Designing a nanobody against an acidic surface of GreAB

An acidic protein surface poses an awkward problem. Its carboxylates are well solvated, so a binder that covers them must replace the lost water with hydrogen bonds or countercharges while also fitting the nonpolar groups nearby. The target here was such a protein, the transcription elongation factor GreAB from Bacteroidota, in a sequence that may represent a single domain. The binder was a nanobody. All structures and binding effects described here were inferred by computation, not observed in experiments.

Target sequence: MIDIKKLDEDLTALVKAKIALSKLTYADNDYDKIEEELHDLEDDFQENYGEYLEEALADVHDEFCPDNDVLLPIAYLADEYVVTEDTIDVAPGHGVLVEADDFASSKVTLALAPKPTRIVLQAGNDHKEVVWKAS

Starting nanobody: EVQLVESGGGLVQAGGSLGLSCSASGLTISSNSMGWYRQAPGKQREFVARILRDDLESYADTVKGRFTISRDNAKNTVYLQMNSLKPEDTAVYYCSSQSKGGVVYWGQGTLVTVSS

Residues are numbered sequentially along each chain, not by an antibody convention, and every substitution is in the nanobody. The starting design had no reliable modelled position on the target.

The first variant, L52M in CDR2, was predicted to impair binding relative to the starting design. Methionine kept the position hydrophobic but replaced a branched side chain with a longer, more flexible one. Neither design docked convincingly, so no contact could account for the difference.

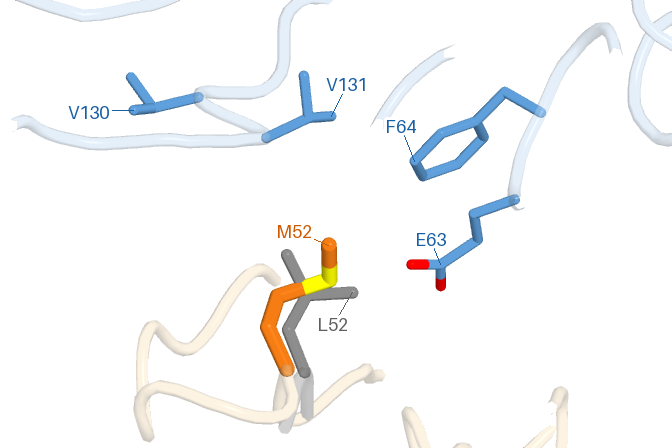
L52M near target E63, F64, V130 and V131, with the old side chain gray, the new one orange and target residues blue. Throughout, dashed lines are the polar contacts of just the one model drawn; the text follows the consensus of the predictions, so the two can differ.

R50D+S58W, both in CDR2, was predicted to impair binding. The pair reversed a positive charge and replaced a small hydroxyl side chain with a bulky indole. An extra carboxylate might be unwelcome on an acidic target, but the placement remained uncertain and the two effects could not be separated.

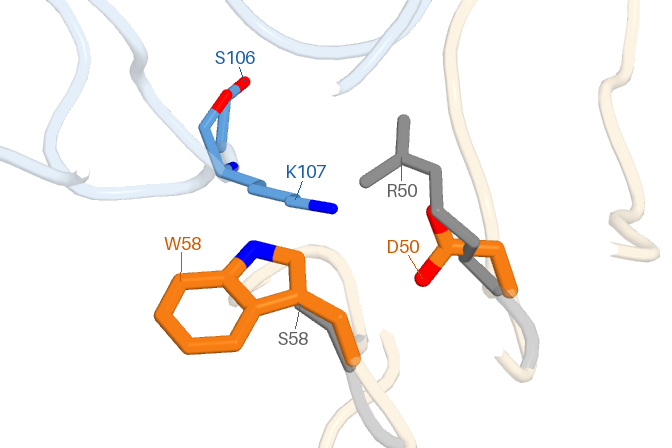
R50D+S58W near target S106 and K107, with the old binder overlaid on the new pose.

For S33K+L56T, the prediction was impaired binding. CDR1 gained a positive charge, while CDR2 exchanged a leucine for a smaller, more polar residue. No dependable interface emerged to show which change mattered.

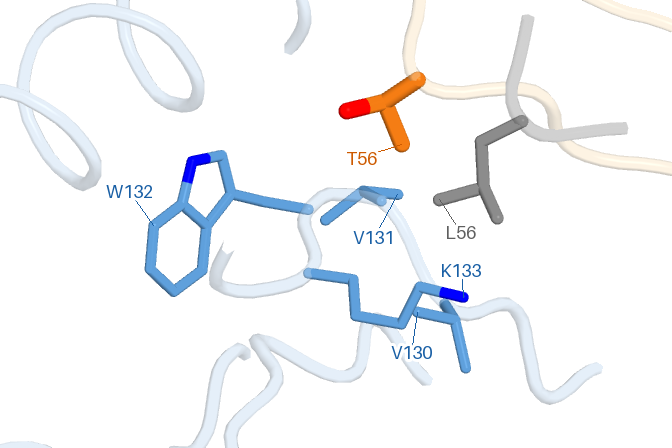
The L56T substitution of S33K+L56T, beside target V130, V131, W132 and K133.

S58Q was predicted to impair binding as well. Glutamine offered a longer reach for hydrogen bonding than serine, but the model gave it no trustworthy partner.

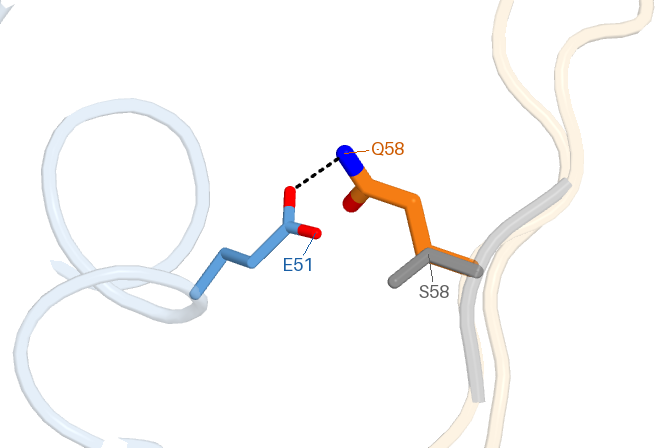
S58Q near target E51, with the old binder overlaid on the new pose.

With L56R, predicted binding was impaired. Arginine can pair with carboxylates, yet adding one here did not settle the nanobody on any site. Opposite charge alone was evidently insufficient.

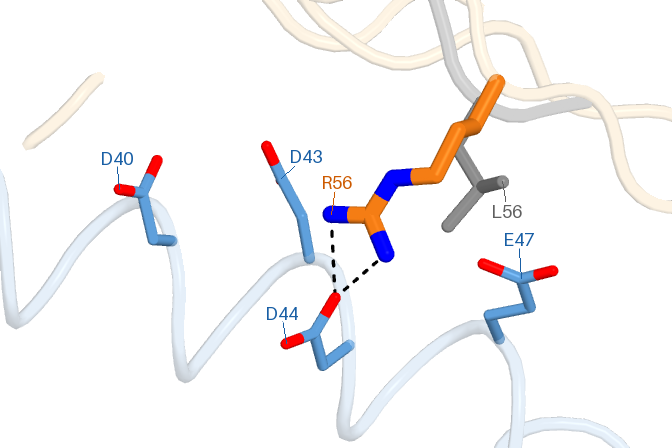
L56R near target D40, D43, D44 and E47, with the old binder overlaid on the new pose.

L56D, which put a negative charge at the same position, was also predicted to impair binding. Since both charges fared poorly, the loss of a hydrophobic side chain was a possible common cause, though no credible pose supported that inference.

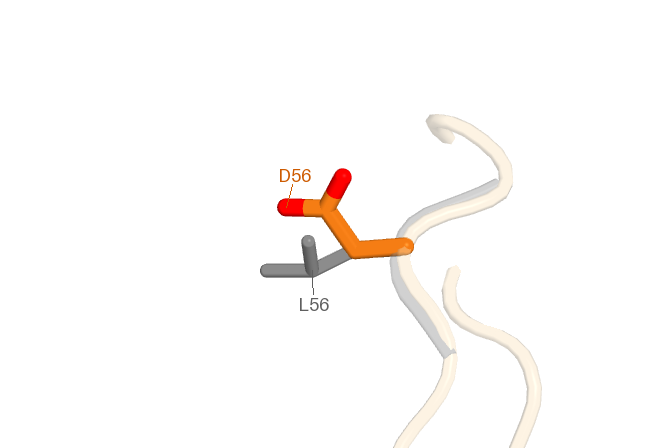
L56D with the old binder overlaid on the new pose and no target residue close enough to draw.

S33E in CDR1 was expected to impair binding. It replaced a short, neutral side chain with a longer, acidic one, and the docking stayed too uncertain to explain the result.

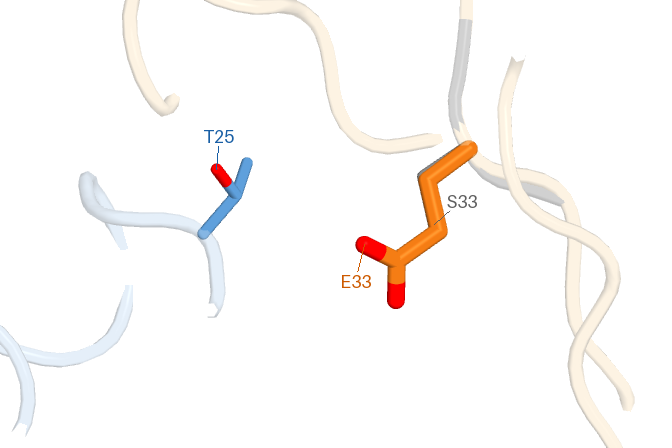
S33E near target T25, with the old binder overlaid on the new pose.

R50M led to a prediction of impaired binding. Methionine retained much of arginine's length without its charge or hydrogen-bond donors. This suggested a use for the guanidinium group, although no partner could yet be assigned.

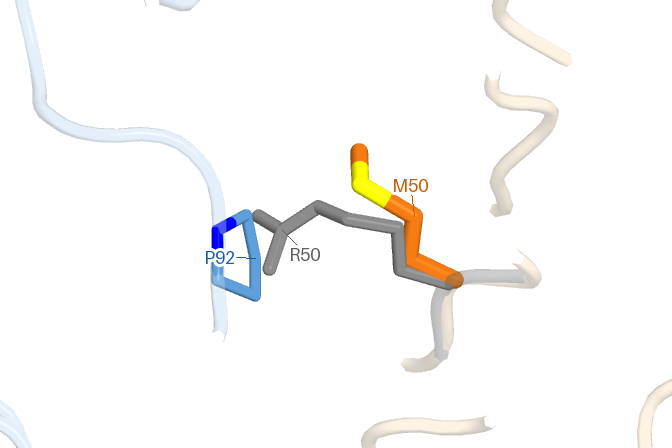
R50M near target P92, with the old binder overlaid on the new pose.

R50N+Q98H was predicted to impair binding. The arginine gave way to a short amide, and a glutamine in CDR3 became an imidazole-bearing histidine. Again there were no reliable contacts to interpret.

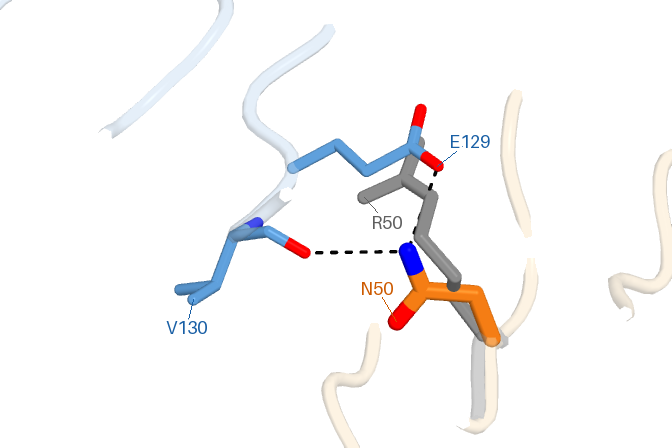
The R50N substitution of R50N+Q98H near target E129 and V130, with the old binder overlaid on the new pose.

L52G+Y59E likewise impaired binding in the prediction. It stripped two large side chains from CDR2 and added a negative charge, without producing a well-defined complex. The starting sequence remained the best design so far.

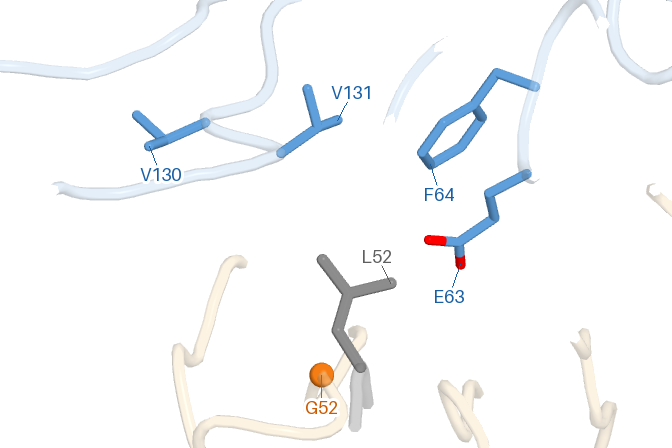
The L52G substitution of L52G+Y59E, near target E63, F64, V130 and V131.

S58G was predicted to improve binding greatly, and it became the best design so far. The nanobody now had a credible position, spanning a target helix and strand. Its R50 rested against target F64 and formed salt bridges with target D102 and E129, while its L56 lay along V130, V131 and W132 of the strand. G58 itself only grazed target E129, so its own contact did not explain the gain. Removing the side chain may have made room for the strand, or glycine's backbone freedom may have helped CDR2 fit. Either reading agreed with the poor result for glutamine at this position.

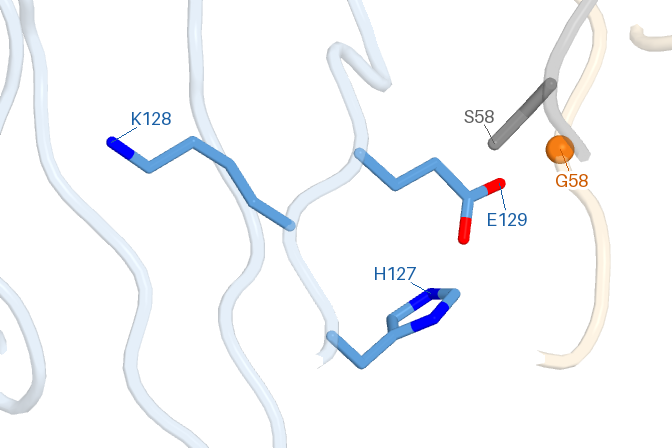
S58G beside target H127, K128 and E129.

R50Y+D54Y, made on the S58G design, was predicted to impair binding severely. Nanobody R50 had supplied both packing and salt bridges, whereas D54 had only brushed target W132 and K133. With tyrosines at both positions, the complex was no longer well defined. Tyrosine cannot balance the charge of a carboxylate, so losing the arginine was a plausible cause, but the added bulk at position 54 could also have contributed.

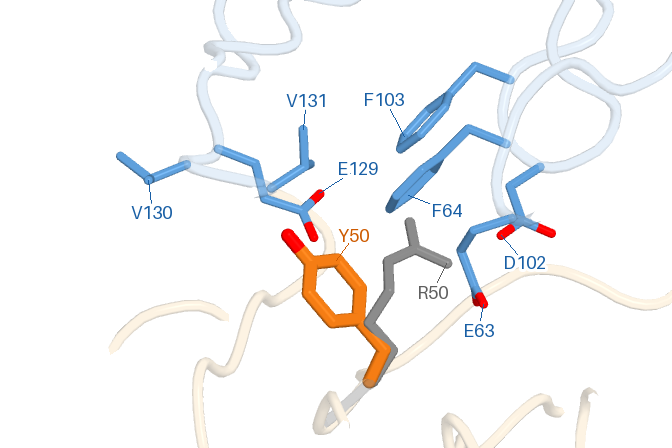
The R50Y substitution of R50Y+D54Y among target E63, F64, D102, F103, E129, V130 and V131, with the variant overlaid on the earlier pose.

L56F brought a large predicted impairment of binding. Leucine had nestled against target V130, V131 and W132, and with phenylalanine the nanobody lost its reliable placement. Both residues are hydrophobic, so the rigid ring may have fitted poorly in this particular arrangement of the loops.

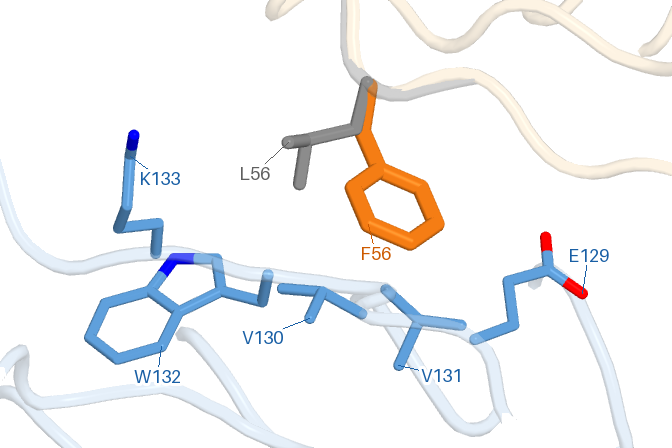
L56F beside target E129 to K133, with the variant overlaid on the earlier pose.

L56W, too, was predicted to impair binding greatly. The still larger indole replaced the same leucine contacts and again left no convincing pose. In this background, at least, more aromatic surface did not translate into better packing.

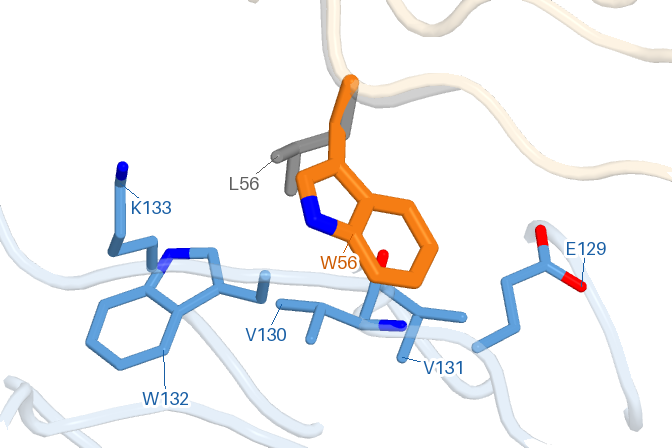
L56W beside target E129 to K133, with the variant overlaid on the earlier pose.

Q98K in CDR3 was predicted to improve binding and joined S58G in the best design so far. Glutamine had hydrogen-bonded to the backbone of target D62 and packed against target E63. Lysine kept that packing and moved the hydrogen bond to the backbone of E63. Elsewhere, nanobody L56 extended its contact to target K133. A positive charge probably suited this acidic stretch of helix, although the lysine formed no salt bridge in this model.

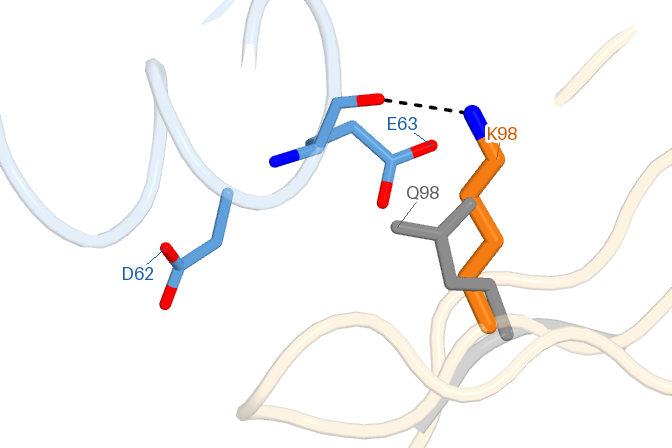
Q98K beside target D62 and E63.

S33N+L56F, added to S58G+Q98K, was predicted to improve binding and was kept. Nanobody S33 had hydrogen-bonded to target E63. The longer asparagine preserved that bond and also reached the backbone of target D59. F56 covered the same target residues as leucine had, V130 to K133, but the pose shifted. Nanobody R50 gained packing and a salt bridge with target E63, and nanobody L52 came to rest on target W132. In exchange, the nanobody's framework residues Y37 and F47 lost their contacts with target D102.

Phenylalanine at position 56 had thus been strongly disfavored in one background and accepted in another. N33, K98 or both may have supported an orientation that accommodated the ring. Because S33N was never tried alone, neither member of the pair could be credited with the gain.

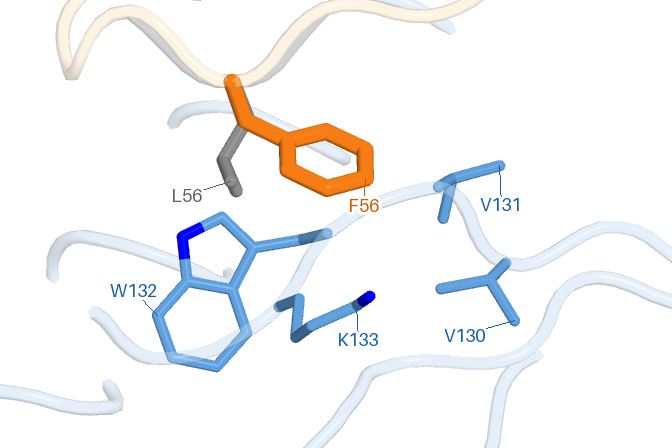
The L56F substitution of S33N+L56F against target V130 to K133, with the old binder overlaid on the new pose.

The best design overall carried S33N+L56F+S58G+Q98K. It had a confidently modelled interface and was predicted to bind far better than the starting nanobody.

Final nanobody: EVQLVESGGGLVQAGGSLGLSCSASGLTISSNNMGWYRQAPGKQREFVARILRDDFEGYADTVKGRFTISRDNAKNTVYLQMNSLKPEDTAVYYCSSKSKGGVVYWGQGTLVTVSS

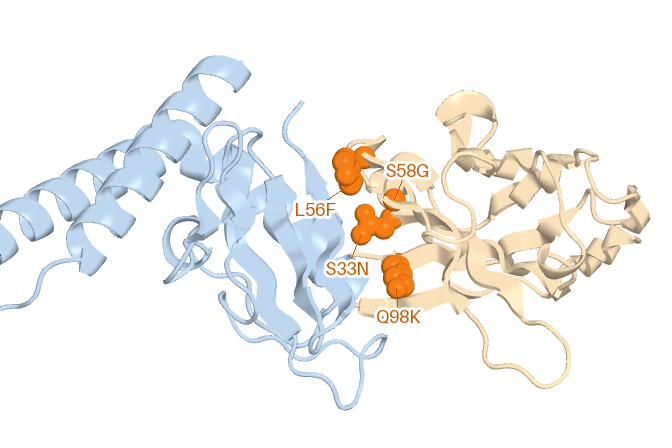
The final complex, with the target pale blue, the binder pale orange and the side chains that differ from the start shown as orange spheres.

The predictions favored a binder that met the target's acidic residues with well-placed cations and hydrogen-bond donors. In the final model, nanobody R50 paired with target E63 and E129 and packed on F64, R53 paired with target D59 and D62, and K98 now formed a salt bridge with target E63. Nanobody N33 and the backbone of G101 added hydrogen bonds to the same helix. The target strand from V130 to K133 called for hydrophobic packing, supplied by nanobody L52 and F56, with nanobody D54 hydrogen-bonding to target W132 despite lying near the like charge of target D59. At nanobody position 58, glycine was favored over the side chains tried.

The predictions argued against replacing nanobody R50, since every variant that did so fared worse, and against charged residues at position 56, although those were tried only in the starting sequence. An aromatic ring at 56 was best avoided on its own, as it was accepted only in the company of N33 and K98.